# An antibody Fv against the chromosome partitioning protein ParB

The target was a protein annotated as chromosome partitioning protein ParB, from an Anaerolineae bacterium. The sequence used may represent a single domain.

Target sequence: MTEEFTEHGFIDSDEENLYYWKAVTLWKLAESMPIEHIPLESFDWTNENFQCEALSSPPLWRDIGDHAKRIFAADLQYPIVMSAEGHVMDGMHRILKCYAFGLPTVKAVRFTTNPPPDRIVPINKAQK

Starting Fv: VH: EVQLVQSGAEVKKPGASVKVSCEASGYTLTSYRINWVRQATGQGPEWMGWMNARYGNTGYAQKFQGRVTLTGDTSISTAYMELSSLRSEDTAVYYCARGPDSRSQLKTEGLDLWGRGTLVTVSS VL: DIVMTQSPSILSASVGDRVTITCRASQTIYYYLAWYQQKPAEAPKLLIYKASKLQSGVPSRFSGSGSGTEFTLTISSLQPDDFGIYYCQQAYRYPLNFGQGTKVEIK

Folding the sequences together gives this model.
Amino acid sequence: MTEEFTEHGFIDSDEENLYYWKAVTLWKLAESMPIEHIPLESFDWTNENFQCEALSSPPLWRDIGDHAKRIFAADLQYPIVMSAEGHVMDGMHRILKCYAFGLPTVKAVRFTTNPPPDRIVPINKAQK
Amino acid sequence: EVQLVQSGAEVKKPGASVKVSCEASGYTLTSYRINWVRQATGQGPEWMGWMNARYGNTGYAQKFQGRVTLTGDTSISTAYMELSSLRSEDTAVYYCARGPDSRSQLKTEGLDLWGRGTLVTVSS
Amino acid sequence: DIVMTQSPSILSASVGDRVTITCRASQTIYYYLAWYQQKPAEAPKLLIYKASKLQSGVPSRFSGSGSGTEFTLTISSLQPDDFGIYYCQQAYRYPLNFGQGTKVEIK
Repeated sequence: MTEEFTEHGFIDSDEENLYYWKAVTLWKLAESMPIEHIPLESFDWTNENFQCEALSSPPLWRDIGDHAKRIFAADLQYPIVMSAEGHVMDGMHRILKCYAFGLPTVKAVRFTTNPPPDRIVPINKAQK
Repeated sequence: EVQLVQSGAEVKKPGASVKVSCEASGYTLTSYRINWVRQATGQGPEWMGWMNARYGNTGYAQKFQGRVTLTGDTSISTAYMELSSLRSEDTAVYYCARGPDSRSQLKTEGLDLWGRGTLVTVSS
Repeated sequence: DIVMTQSPSILSASVGDRVTITCRASQTIYYYLAWYQQKPAEAPKLLIYKASKLQSGVPSRFSGSGSGTEFTLTISSLQPDDFGIYYCQQAYRYPLNFGQGTKVEIK
């Protein structure tokens, strides 16, 4: 069957629409952006959710293991990608790897102006 | 024209509670976090916490945990700070101040818009 | 908690003087420091964020520098409107503590 549109990207929304950016689009744009090193303490861990769609409710032990595999496999040579507003668009498992291994900073790039989304889907007509 | 409009001065007895309002005018309350900062006469400001009206979450300074409640009502573009079990040491001017974009996963870089302050006096 | 310590507590200066205020953090806060000015009976006003970035609408005679644990606010040529109390604030780790203040008063 064809590839699902939501599995490899970043989703944002407002009252009317879902906005979707493919991870490949973000990475192509990020190649030319200046890299900064952001201290992990700068992230508001206690008050911000990194959305984790892989965990069921209640979570299975396998779900936790699957996330751990992605954390260990994360390559810290590549910067995370942040929106102009300071939202992490890509690289949650890289942040989590830095945290788990006690590393003080993570490589990041940040848009000054967000790129146009790859897809816009109206909420009333959005499909699962 | 963008401003934070706070409620008026309050006089309270020890053990009471106070609720200070902060109306966001000229911008959308859900676009930025609201921080609360108090300042006793002759002292430096003291950070109390923040409230994010977009997601309905809060962060409190440990000193105030259990006594302070920060809320928002988006229908009237107003944030609230409620402080309970008041003591004389709580006499201060209470400010609301605008923090970072509500979508940001970073802590504040600075408070760029402040209300005029609300004097709360706690006396017997 | 991260403690922010300002010096001097009081600074007497004349119009036209170069004024330097220091702020020390009890541990590294990298560059996550803001400076505020407060005049009598007013709310604090943001001057500098990220240690060195000038807030919109703030005169260029104000500048900030430093990183880690030691930071300075400099007023290159003091104006009558600059007398008041100055506060630093760390924006790195909760609680986001302020310094105790530096009063800049007329000599």

The site was largely acidic. It centred on the target segments from Glu36 to Gln51 and from Met82 to Val88, where carboxylates mingled with nonpolar residues such as Pro39 and Phe43. In the starting design, CDR-H3 spanned both segments, while VL residues gathered around target Pro39, Glu41 and Asp44. Numbering is sequential along each chain, and antibody residues are marked VH or VL.

Every structure and binding outcome described here was computed, and none was measured. Each variant was made from, and compared with, the best design so far, called the incumbent.

## 1. VH Asp101Asn

VH Asp101Asn, in CDR-H3, was predicted to impair binding severely. The aspartate had rested against target Glu85, and an amide might have seemed a better neighbour for that acid. Yet the variant could not be placed reliably on the target, a result the original contact did not explain.

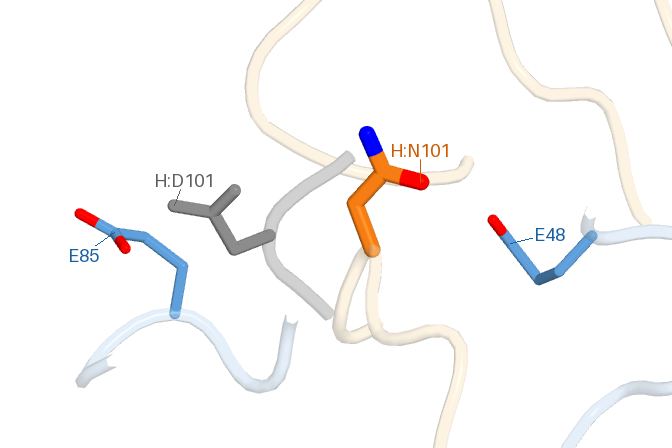
VH Asp101Asn overlaid on the incumbent's pose, with the old side chain gray, the new one orange, and target Glu48 and Glu85 blue. Only one of the repeated predictions is pictured each time, with dashes for its possible hydrogen bonds; the discussion ignores those that don't recur across predictions.

## 2. VL Tyr94Phe

Predicted affinity was essentially unchanged by VL Tyr94Phe, in CDR-L3. Phenylalanine preserved the packing against target Asp44 but lacked the hydroxyl to hydrogen-bond with it. That bond appeared dispensable, although shifts in the VH contacts may have compensated. The starting design remained the incumbent.

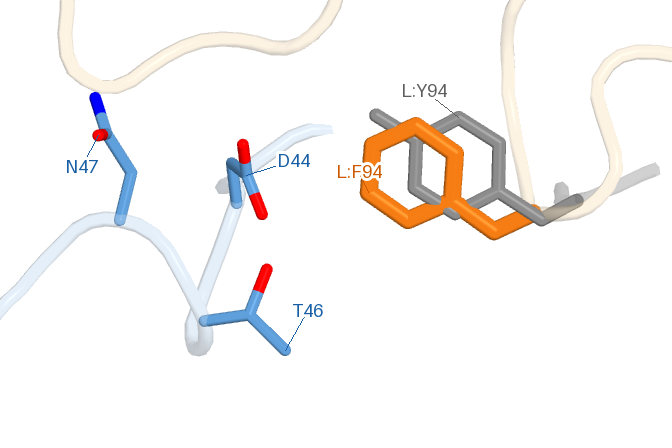
VL Tyr94Phe beside target Asp44, Thr46 and Asn47.

## 3. VH Thr28Lys

With VH Thr28Lys, in CDR-H1, predicted affinity increased. Threonine had made no persistent contact, whereas the longer, positively charged lysine formed a salt bridge with target Glu15. VH Lys107 also settled against target Asp44. The benefit could have come from the new contacts or from removing threonine. This variant became the incumbent.

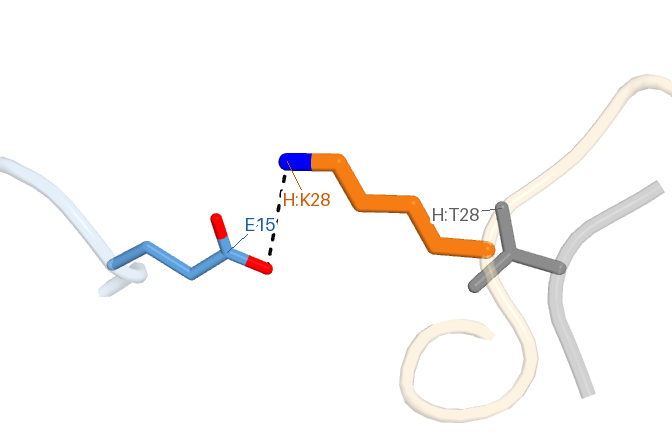
VH Thr28Lys beside target Glu15.

## 4. VH Asp101Glu

The VH Asp101Glu variant was predicted to bind far more weakly. Aspartate had lain close to target Glu85 despite their like charges. Glutamate kept the charge and added a methylene group, but yielded no dependable model of the complex. Negative charge alone was apparently insufficient here.

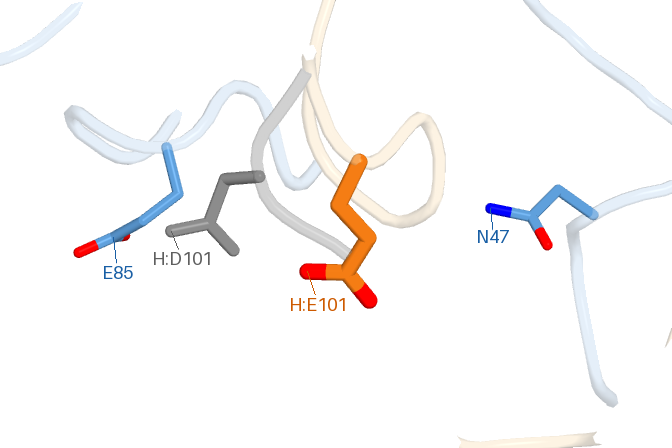
VH Asp101Glu overlaid on the incumbent's pose, with target Asn47 and Glu85.

## 5. VH Asn52Pro

Predicted affinity decreased sharply with VH Asn52Pro, in CDR-H2. The asparagine had hydrogen-bonded to target Asn47, and with proline the binding mode became uncertain. Proline has no polar side chain and restricts the backbone, so either the lost bond or a distorted loop could have been responsible.

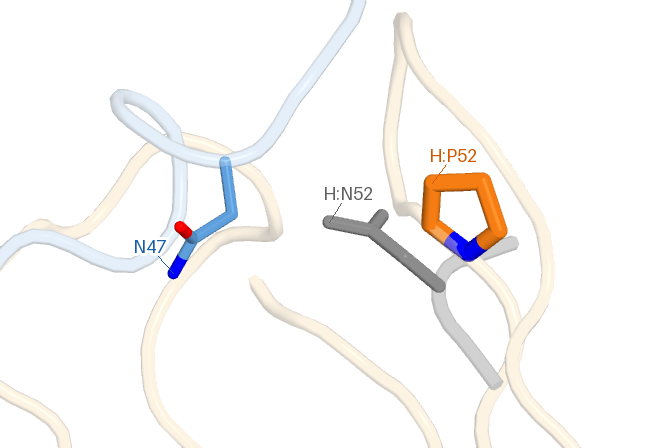
VH Asn52Pro near target Asn47.

## 6. VH Leu106Gln

VH Leu106Gln, in CDR-H3, left predicted binding about the same. Leucine had packed against target Phe43 and Met82. Glutamine retained the Met82 contact and hydrogen-bonded to target Ser42, while VH Lys107 lost its backbone bond to that serine. Gains and losses seemed to balance, and leucine was kept.

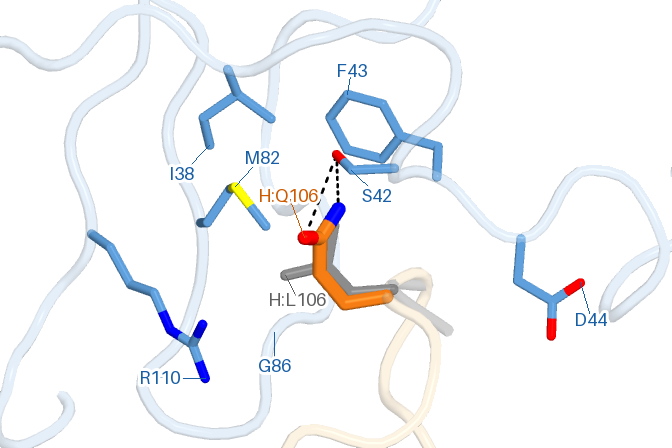
VH Leu106Gln among target Ser42, Phe43, Met82 and their neighbours.

## 7. VH Ser104Thr

The CDR-H3 substitution VH Ser104Thr was predicted to impair binding greatly. Serine had fitted against target Gly86 and hydrogen-bonded to the backbone of target Glu85, while its own backbone engaged target Asn47. Threonine retained a hydroxyl but gave no convincing bound arrangement, perhaps because its extra methyl group could not fit so near the target's main chain.

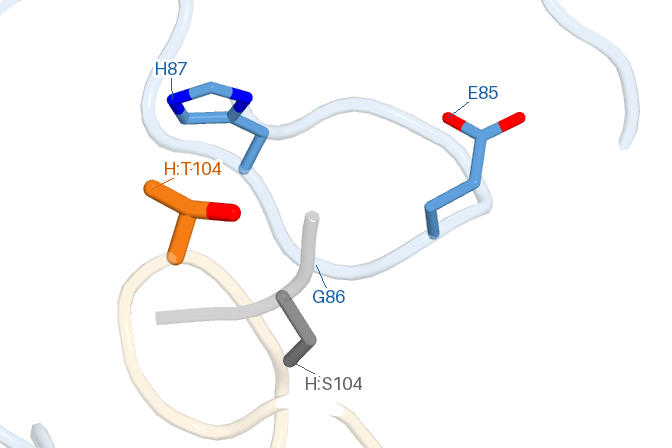
VH Ser104Thr overlaid on the incumbent's pose, with target Glu85, Gly86 and His87.

## 8. VH Arg54Lys

Predicted affinity held steady with VH Arg54Lys, in CDR-H2. Both side chains hydrogen-bonded to the backbone of target Ser13, but only arginine formed a salt bridge with target Asp12. That pairing seemed to contribute little, as is common where water competes for charged groups. The substitution was not adopted.

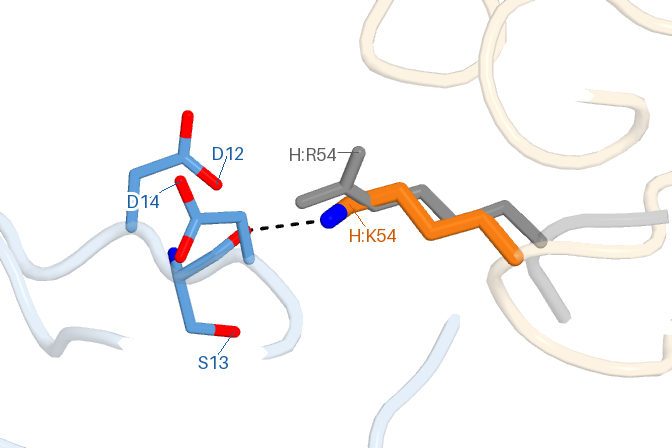
VH Arg54Lys beside target Asp12, Ser13 and Asp14.

## 9. VH Thr30Arg

VH Thr30Arg, in CDR-H1, made no appreciable difference to predicted binding. Threonine had no regular partner on the target, and arginine only grazed target Glu15. Simply bringing a positive charge near an acid apparently offered little, and the incumbent stood.

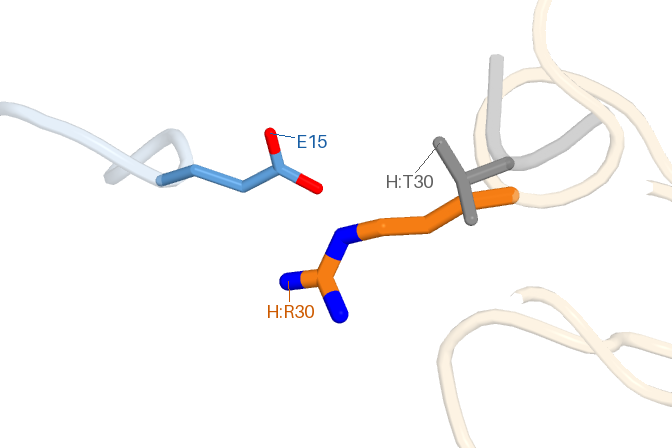
VH Thr30Arg near target Glu15.

## 10. VH Asp101Thr

VH Asp101Thr caused a large decrease in predicted affinity. With threonine replacing the aspartate beside target Glu85, the Fv again had no well-defined placement. Since an amide, a longer acid and a branched alcohol had all fared badly, both the size and the charge of aspartate probably mattered, possibly for shaping CDR-H3.

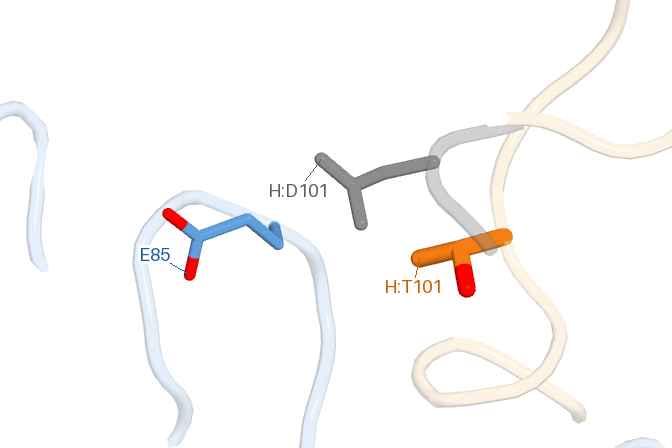
VH Asp101Thr overlaid on the incumbent's pose, with target Glu85.

## 11. VH Gln105Asn

The CDR-H3 variant VH Gln105Asn was predicted to bind more tightly. Asparagine preserved the hydrogen bonds to the target backbone at Asp44, Gly86 and Val88, and it hydrogen-bonded to target Glu48, where glutamine had only packed. Elsewhere, VH Arg33 gained a salt bridge with that glutamate, VH Asn57 bonded to the backbone of target Asn47, and VH Leu106 met target Ser42. The shorter side chain may have let the surrounding loops seat more closely. The substitution was carried forward.

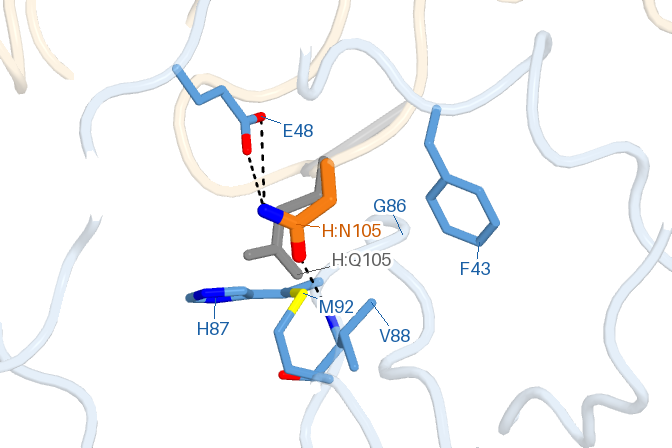
VH Gln105Asn among target Glu48, Gly86, His87, Val88 and nearby residues.

## 12. VH Lys28Gly

VH Lys28Gly had a neutral effect on predicted affinity. Glycine gave up the salt bridge with target Glu15, and VH Arg33 lost its bridge to target Glu48, while VH Arg33 and Asn52 gained contacts with target Asn47. These may have compensated, or the earlier benefit at this position may have owed more to losing threonine than to gaining charge. Lysine stayed in the incumbent.

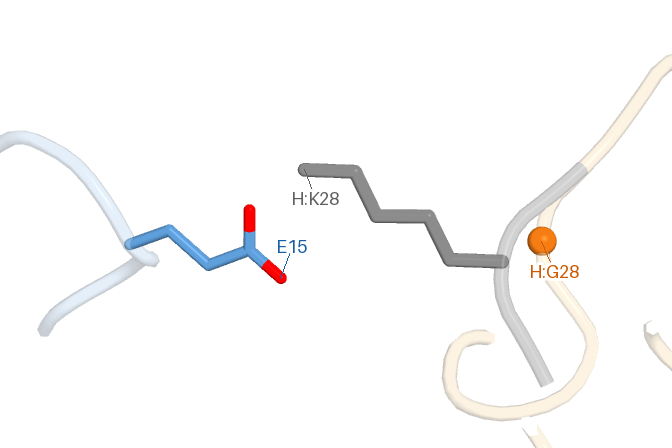
VH Lys28Gly near target Glu15.

## 13. VH Arg103Asn

Predicted affinity decreased with VH Arg103Asn, in CDR-H3. Arginine had formed salt bridges with target Asp12 and Glu85, whereas the short, neutral asparagine kept only the packing against target His87. The bridge from VH Arg33 to target Glu48 also disappeared. Lost charge pairing was the likely cause.

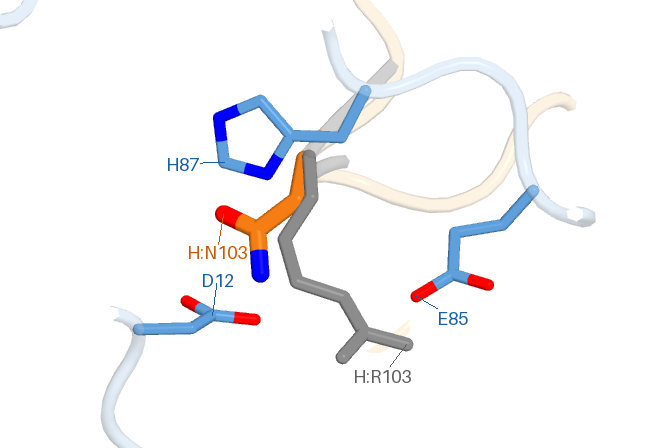
VH Arg103Asn with target Asp12, Glu85 and His87.

## 14. VH Arg103His

The VH Arg103His variant was predicted to bind more weakly. Histidine hydrogen-bonded to target Asp12 and touched target His87, but reproduced neither of arginine's salt bridges, and VH Arg33 again parted from target Glu48. New contacts elsewhere did not make up the difference. The position seemed to need reach and a full positive charge, so arginine was retained.

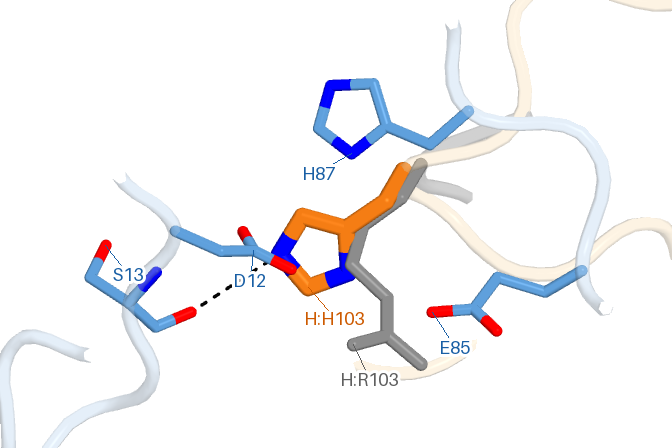
VH Arg103His with target Asp12, Ser13, Glu85 and His87.

## 15. VL Tyr32Ser

VL Tyr32Ser, in CDR-L1, was predicted to improve binding. Tyrosine had lain against target Pro39 and hydrogen-bonded to target Ser42, which the new serine scarcely reached. However, VL Tyr31 now packed against target Pro39, VL Tyr30 reached target Thr105, and VL Lys50 formed a salt bridge with target Glu36.

Removing the bulky ring may have allowed these neighbours to approach. Their gains apparently outweighed the losses, which included the VH Asn105 bond to target Glu48 and the VH Arg103 contact with target His87. The variant became the incumbent.

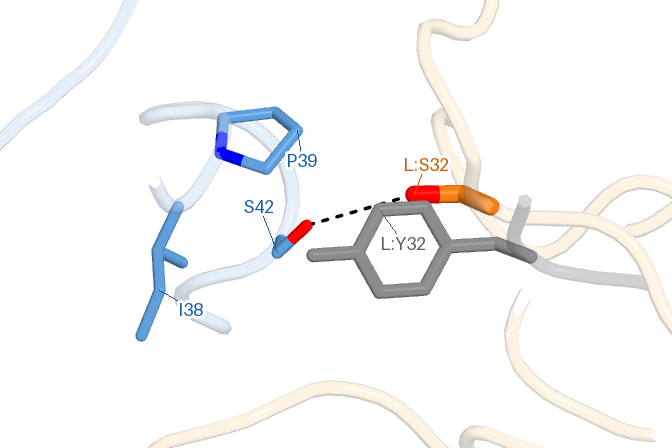
VL Tyr32Ser beside target Ile38, Pro39 and Ser42.

## The resulting design and the target's preferences

The best design combined VH Thr28Lys/Gln105Asn with VL Tyr32Ser. It was predicted to bind far more tightly than the starting Fv, and its interface was modelled with confidence.

Final Fv: VH: EVQLVQSGAEVKKPGASVKVSCEASGYKLTSYRINWVRQATGQGPEWMGWMNARYGNTGYAQKFQGRVTLTGDTSISTAYMELSSLRSEDTAVYYCARGPDSRSNLKTEGLDLWGRGTLVTVSS VL: DIVMTQSPSILSASVGDRVTITCRASQTIYYSLAWYQQKPAEAPKLLIYKASKLQSGVPSRFSGSGSGTEFTLTISSLQPDDFGIYYCQQAYRYPLNFGQGTKVEIK

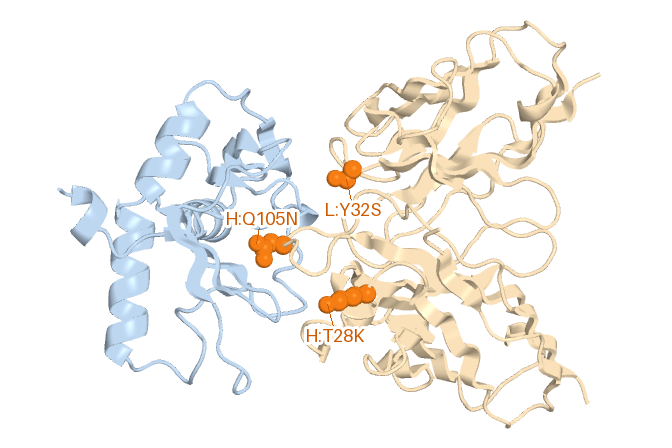
The whole final complex, with the target pale blue, the Fv pale orange and the substituted side chains as orange spheres.

The predictions favored a CDR-H3 fitted closely to the target's backbone, with aspartate at VH 101, a small hydroxyl side chain at VH 104 and a short amide at VH 105. They also favored a long, positively charged side chain at VH 103, pairing with target Asp12 and Glu85. A small residue was preferred at VL 32, leaving neighbouring tyrosines to cover target Pro39.

Other positions were more permissive. Lysine was preferred to threonine at VH 28, although glycine served about as well, and the substitutions tried at VH 30, VH 54, VH 106 and VL 94 were tolerated. The changes to avoid, according to the predictions, were replacing VH Asp101, adding a branch at VH Ser104, putting proline at VH 52 and removing the charge of VH Arg103.